# Mutating a minibinder against a bacterial deaminase

The starting design is a 75-residue minibinder that lays its strands and two helices against bacterial 2-iminobutanoate/2-iminopropanoate deaminase. All structures here are computed, so every effect on binding is a prediction rather than a measurement.

Target sequence: MELKELVSEEASPALGPYCHGRKYGNMIITSGQIPLTKDGEYVYEVKAATTLVLNNLLSIVKAGGGCKESVARVDVFINSLDDFAAINEAYAEFFGGHKPARVCVQVEALPSDVPLEASMIAFADD

Starting binder: GAALIFFGPDDELVVVVVDEDNDGGEPYKLRSSATITFEEFDDAYRSAAAESDGDAVEFMRLFSERLAEIAEEKS

Backbone model:
């Protein structure tokens, strides 16, 4: 069984030597996404940034054959605890009644000083 | 602890292990990190798949736990 590269035309281009995500069996693991539009613009308003990141991640999950409800885990990296409440609000609005497992870590810095980065693990239907 | 997975070039995988803070909440604290091999990743996947019996929640728990164990042994 092999790691397969995933690419989404809806998500922003990868900014480094990584792909948007990988698929292994029916498991989808995304790379980290930052709040970057597909046109290359950063978003710094915290709720909008969070929604953009989650939409970018979901587009990669969908490219792998998953959906919002098949997202099993979200890893979130934040640069400031001051943003935590706003991030949580947008996150809850995005998922609605679906509650993937989540890890949230505060980090010293993120690329271009963006407020968050996140990744997803999801499962495709066989 | 929970294992975070980062993909690099040439099948390089970095696992970062984090723990809940002392009161069991977010944000989590960094505990350790290590580069793991594809064989170690596959071993963790197969072990979790065998024990979870199609339960995605249990699979994620076991997979994360095994990756964390591997990373901590190497750190």
């Amino acid at each position: 069984m092999e790691l397969k590269e995933l690419v989404s035309e809806e998500a922003s281009p990868a900014l480094g030597p990584y792909c948007h995500g990988r698929k292994y069996g029916n498991m989808i693991i995304t790379s980290g996404q930052i709040p970057l539009t597909k046109d290359g613009e950063y978003v710094y308003e915290v709720k909008a940034a969070t929604t953009l990141v989650l939409n970018n991640l979901l587009s990669i999950v969908k490219a792998g054959g998953g959906c919002k409800e098949s997202v099993a885990r979200v890893d979130v990296f934040i640069n400031s605890l001051d943003d935590f409440a706003a991030i949580n609000e947008a996150y809850a609005e995005f998922f609605g009644g679906h509650k993937p497992a989540r890890v949230c870590v505060q980090v010293e810095a993120l690329p271009s000083d963006v407020p968050l980065e996140a990744s997803m693990i999801a499962f495709a239907d066989d | 602890g929970a294992a975070l997975i980062f993909f690099g070039p040439d099948d390089e995988l970095v696992v970062v292990v984090v723990d809940e803070d002392n009161d069991g909440g977010e944000p989590y604290k960094l505990r350790s990190s290590a580069t793991i091999t594809f064989e170690e990743f596959d071993d963790a996947y197969r072990s979790a798949a065998a024990e979870s019996d199609g339960d995605a929640v249990e699979f994620m728990r076991l997979f994360s736990e095994r990756l964390a164990e591997i990373a901590e042994e190497k750190s």

The binder's first strand runs across target R73, D75 and F77, with binder F7 reaching target L3, R22 and I29. Its helices cover a largely hydrophobic surface that includes target Y24, M27 and F123. Binder E26, P27 and Y28, where a loop enters the third strand, lie along target R102 to Q106.

Mutations always refer to the binder. Each variant is made from the running best and compared with it.

## 1. A2D

Binder A2, in the first strand, only grazes target R73 and V103. With aspartate there, the prediction is about level, and the running best stays. D2 forms a salt bridge with target R73, so a new charge pair need not bring a net gain.

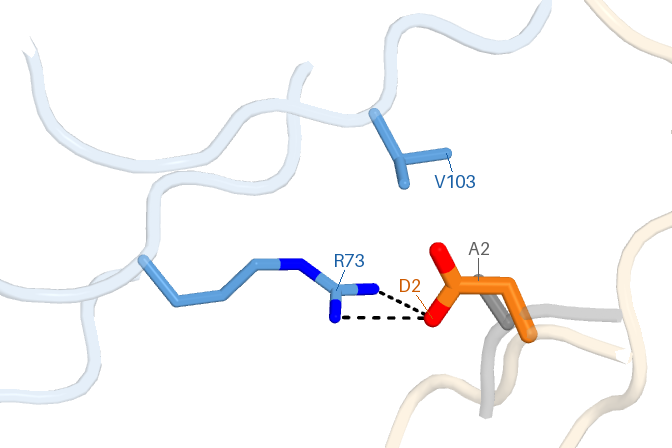
A2D beside target R73 and V103, with the old side chain gray, the new one orange and target residues blue. These views use one predicted model apiece and draw its polar contacts as dashes; a bond that most other predictions lack is treated as absent in the text.

## 2. F7Y and Y28M

Binder F7 rests on target L3, R22 and I29, while binder Y28 touches target V103 and pairs backbones with C104. The variant comes out far behind in the prediction. It has no reliably modelled placement, so contacts cannot explain the loss or assign it to either mutation.

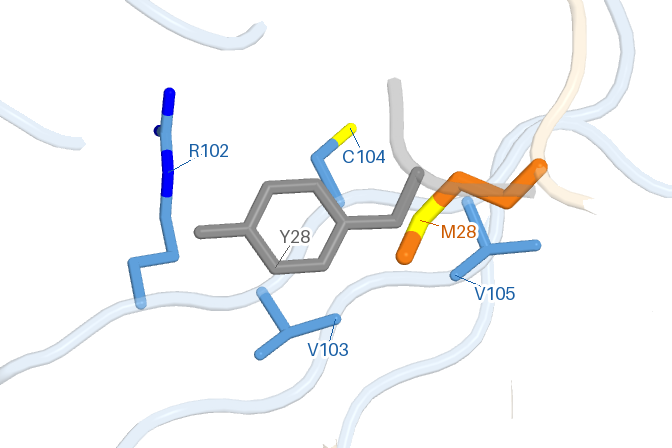
Y28M with target R102, V103, C104 and V105.

## 3. P27A and F38R

In the binder's loop, P27 meets target L81, V105 and Q106; in its first helix, F38 covers target L3 and Y24. The modelled interface deteriorates. A27 retains only target Q106, while R38 keeps target Y24 and trades L3 for a hydrogen bond to the M1 backbone. Reduced nonpolar packing at either site may be responsible.

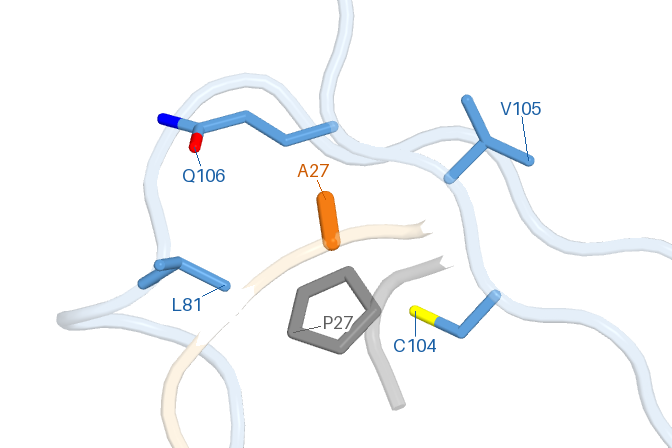
P27A with target L81, C104, V105 and Q106.

## 4. F7L and F41L

Binder F7 and F41 share target L3 and I29, and F41, in the first helix, also reaches target Y24 and M27. The double leucine variant is predicted to bind much more weakly. No dependable bound arrangement emerges, so the idea that leucines underfill this patch remains a guess.

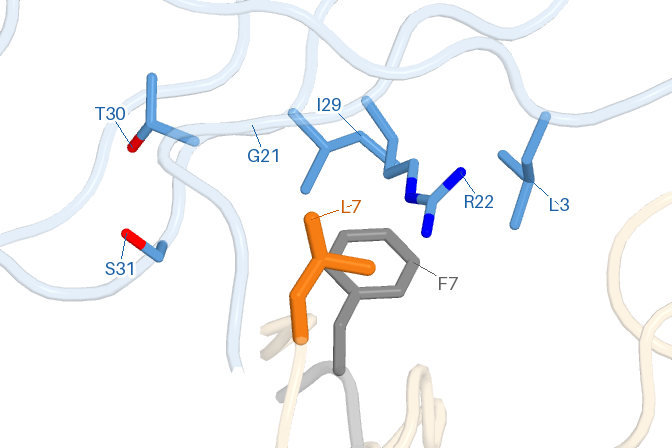
F7L amid target L3, R22, I29 and their neighbours.

## 5. E26L

Binder E26 forms a salt bridge with target R102 and lies against C104, hydrogen bonding to its backbone. Leucine leaves predicted binding essentially unchanged and is not kept. L26 sits against target F84 and C104, suggesting that nonpolar contact can offset the lost polar interactions.

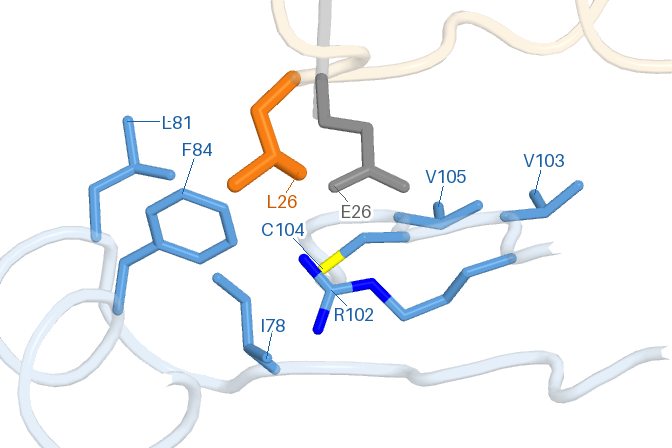
E26L near target F84, R102 and C104.

## 6. F6R and L30I

Binder F6 leans on target F77, while binder L30, in the third strand, has no lasting target contact. This variant comes out ahead in the prediction and becomes the running best, carrying both mutations forward.

R6 still touches target F77 and adds a salt bridge with E117, and I30 reaches target V105. Arginine plausibly suits its site because its long stem can lie on a ring while its tip meets an acid, though either mutation could supply the gain.

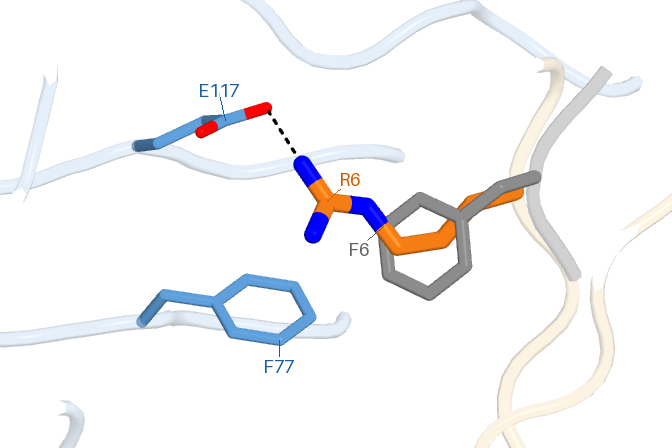
F6R with target F77 and E117.

## 7. L13P and Y28D

Binder L13, in the second strand, brushes target L3, and binder Y28 now pairs backbones with target C104 and Q106. The modelled interface deteriorates sharply. P13 makes no stable contact, and D28 holds target C104 but loses the Q106 pairing. Proline may disrupt its strand, and aspartate may be costly beside the target's nonpolar V103.

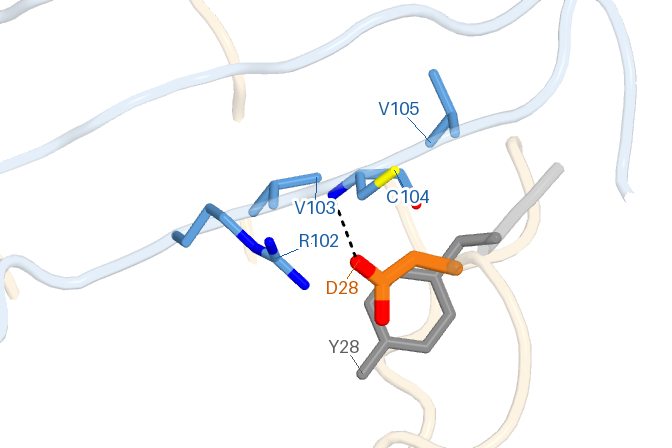
Y28D alongside target R102 through V105.

## 8. E26M and Y28D

Binder E26 engages target F84, R102 and C104, while binder Y28 bonds to the backbone of target C104 and Q106. Much weaker binding is predicted. M26 only skims target L81 and F84, and D28 again loses target Q106. Two large losses sharing Y28D cast suspicion on the aspartate, although neither isolates it.

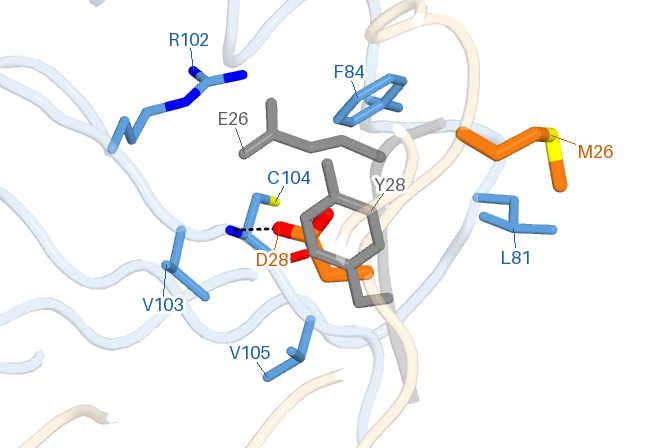
Y28D and E26M with target L81, F84 and R102 through V105.

## 9. R6L and L13Y

Binder R6 contacts target F77 and E117, whereas binder L13 scarcely reaches target L3. The pair comes out behind in the prediction. Y13 now settles on target L3 and L6 keeps target F77, but the salt bridge is gone. Its loss may outweigh the added packing.

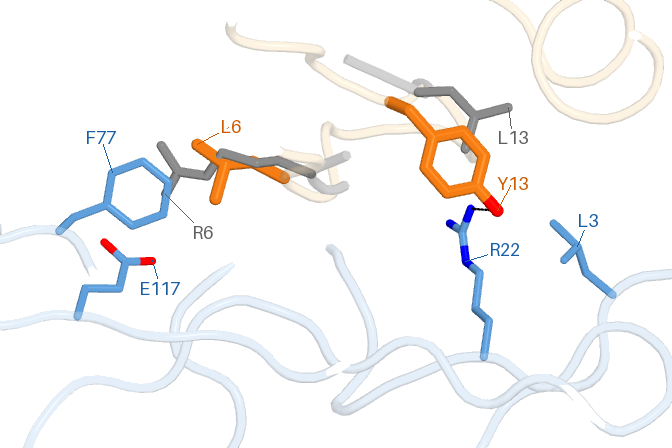
R6L and L13Y with target L3, R22, F77 and E117.

## 10. A3W and Y28W

Both binder residues make backbone hydrogen bonds, A3 to target R73 and Y28 to target C104 and Q106. With two tryptophans, the design is predicted to bind more weakly. Those bonds survive, while W3 adds target I121 and W28 adds target V103, so the contacts do not explain the decline.

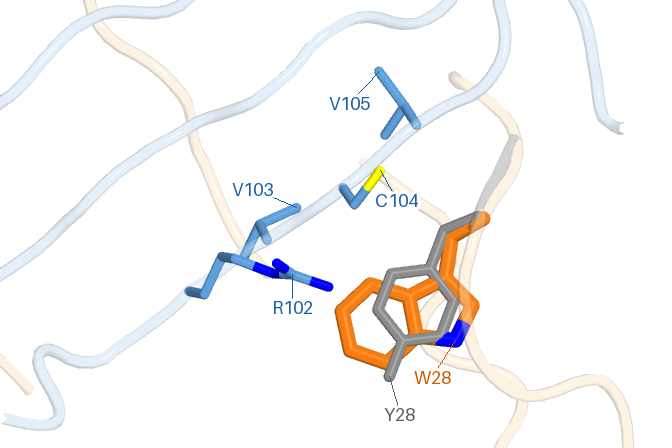
Y28W beside target R102 through V105.

## 11. A3V and E26Y

Binder A3 bonds through its backbone to target R73, and binder E26 meets target F84, R102 and C104. The prediction puts this variant far behind. V3 keeps its bond, and Y26 keeps target F84 and C104 but lacks the R102 salt bridge. Since E26L gave up that bridge without evident cost, tyrosine's bulk or valine's branching may matter more.

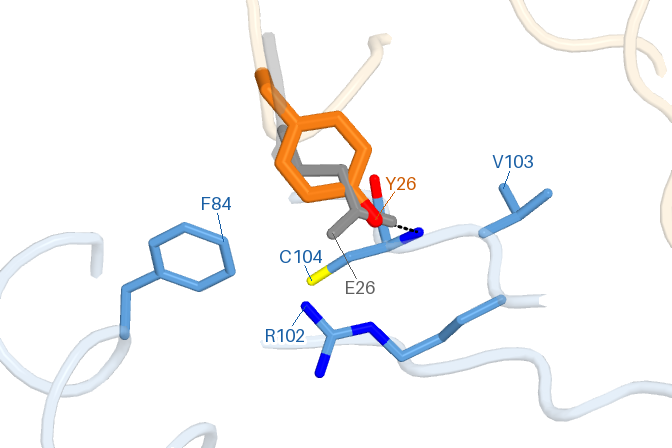
E26Y with target F84, R102, V103 and C104.

## 12. F41L

In the running best, binder F41 nestles among target L3, Y24 and I29. This single mutation makes the modelled interface deteriorate greatly. L41 maintains no target contact, which suggests that the patch needs the reach and broad face of the ring. The same effect could have contributed in variant 4.

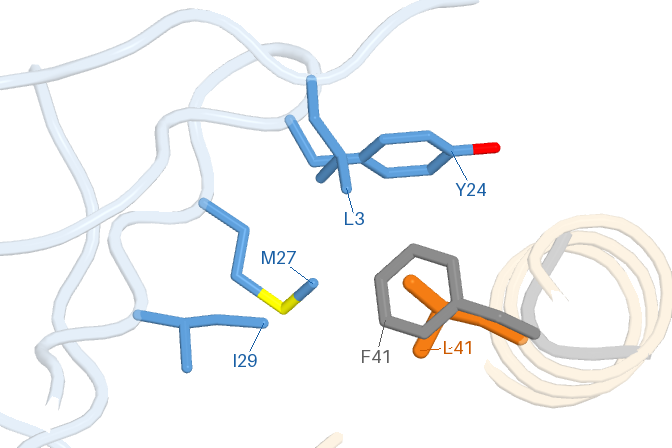
F41L among target L3, Y24, M27 and I29.

## 13. R6L

Binder R6 lies on target F77 and pairs with E117. Leucine, now introduced alone, is predicted to bind more weakly. L6 preserves the contact with target F77 and only the salt bridge disappears, good evidence that the charge pair contributes.

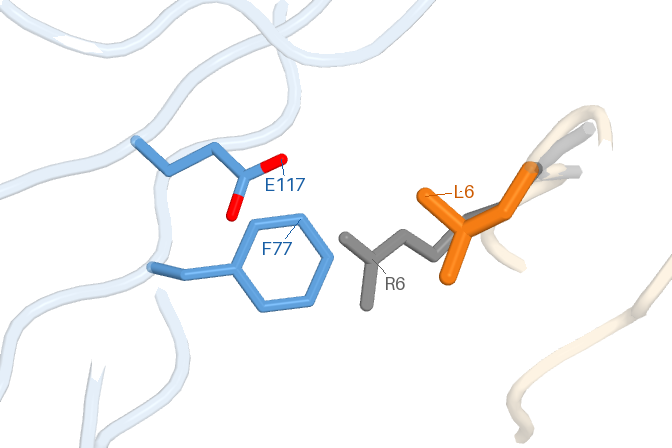
R6L next to target F77 and E117.

## 14. P27G

Binder P27 is surrounded by target I78, L81, F84 and C104 through Q106. Glycine comes out behind in the prediction. G27 hardly meets target C104, and neighbouring binder E26 loses its hold on that residue. Proline probably both fills this hollow and steadies the loop.

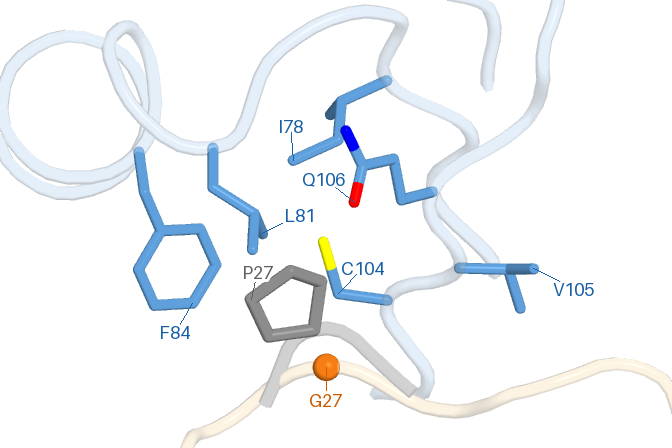
P27G with target I78, L81, F84 and C104 through Q106.

## 15. R6K and M60S

Binder R6 spans target F77 and E117, and binder M60, in the second helix, presses against target R73, I121 and F123. Predicted binding is far weaker. K6 preserves the interactions of arginine, but S60 makes only glancing contact with target R73. The lost methionine packing is the likelier cause, though it is not tested alone.

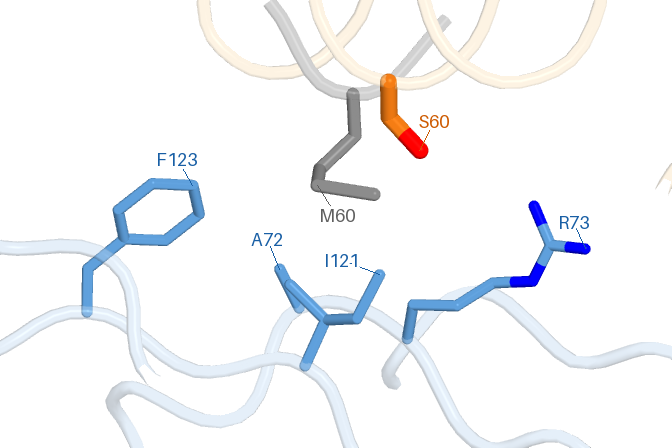
M60S with target A72, R73, I121 and F123.

## 16. L4F and F59L

Binder L4 sits on target D75 and F77, and binder F59, in the second helix, covers target M27 and F123. The modelled interface deteriorates severely. F4 keeps its partners and adds target V105, whereas L59 leaves target M27 and scarcely reaches F123. Losing the helix's ring may be the cost, but crowding by F4 cannot be excluded.

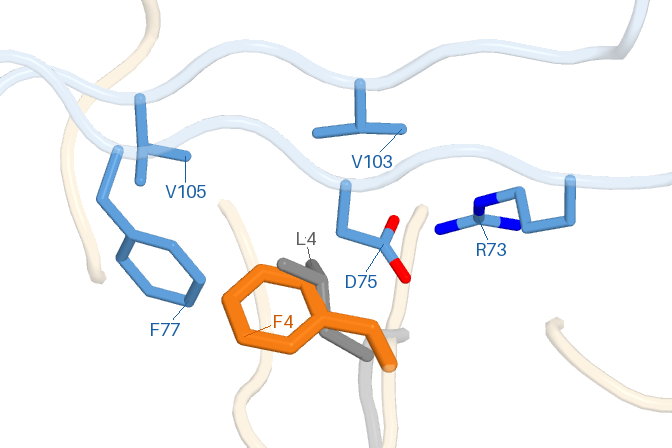
L4F with target R73, D75, F77, V103 and V105.

## 17. K29R and S75Q

Binder K29, in the third strand, lightly brushes target V105 and Q106, and the binder's terminal S75 has no persistent contact. The variant is predicted to bind more tightly, and both mutations join the running best. R29 hydrogen bonds to target Q106, while Q75 remains unengaged. That makes arginine the more plausible contributor, without proving it.

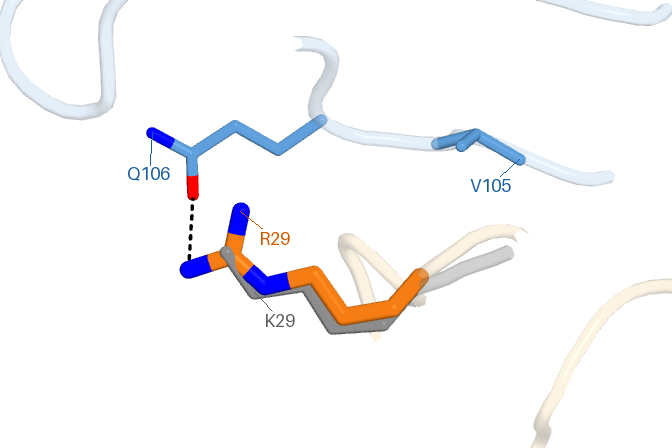
K29R beside target V105 and Q106.

## 18. I5V and Y45K

Binder I5 touches target I29, and binder Y45, in the first helix, spreads over target M1, Y24 and M27. This combination falls far behind in the prediction. V5 loses target I29, K45 loses target M1, and binder F41 slips off target L3 and Y24. A shorter side chain and a new charge may together loosen this hydrophobic cluster.

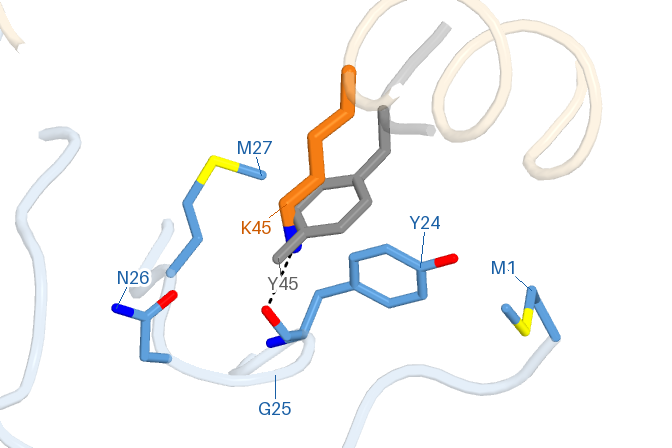
Y45K with target M1 and Y24 through M27.

## 19. A2D

Binder A2 now makes only marginal contact with target V103. Aspartate comes out ahead in the prediction, giving a new running best. D2 has no consistent target partner, so direct contacts do not explain the gain. The same mutation was neutral in variant 1, suggesting that its effect depends on the surrounding sequence.

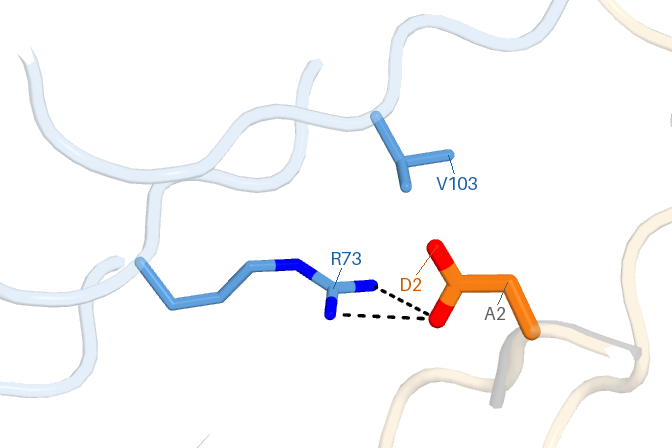
A2D near target R73 and V103.

## The final design

The overall best carries A2D, F6R, K29R, L30I and S75Q. It comes out far ahead of the starting design in the prediction, with a confidently modelled interface.

Final binder: GDALIRFGPDDELVVVVVDEDNDGGEPYRIRSSATITFEEFDDAYRSAAAESDGDAVEFMRLFSERLAEIAEEKQ

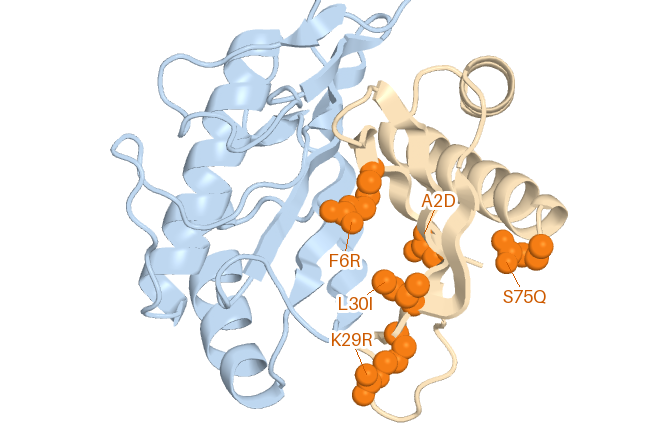
The final complex, with the target pale blue, the binder pale orange and side chains that differ from the start as orange spheres.

## What this target wants from a binder

The predictions favor large hydrophobic side chains over target L3, Y24, M27, I29, I121 and F123. The clearest case is binder F41, where even leucine brings a large predicted loss. Binder I5, F7, F38, Y45, F59 and M60 also appear worth preserving, although their evidence comes from paired mutations.

Along target C104 to Q106, the models favor proline at binder position 27 and intact backbone pairing at 28, where no variant replacing tyrosine keeps pace. Binder position 26 accepts glutamate or, at least in the starting design, leucine.

Among polar positions, the predictions favor arginine at binder position 6, lying on target F77 and pairing with E117. Arginine at 29, beside target Q106, belongs to a favored pair of mutations, and aspartate at 2 helps only in the later background.

The predictions argue against shrinking the hydrophobic anchors, removing the loop proline or giving up the positive charge at binder position 6. Less certainly, they disfavor aspartate at 28 and proline in the second strand. Extra contacts alone are a poor guide, since a variant can gain them and still be predicted to bind more weakly.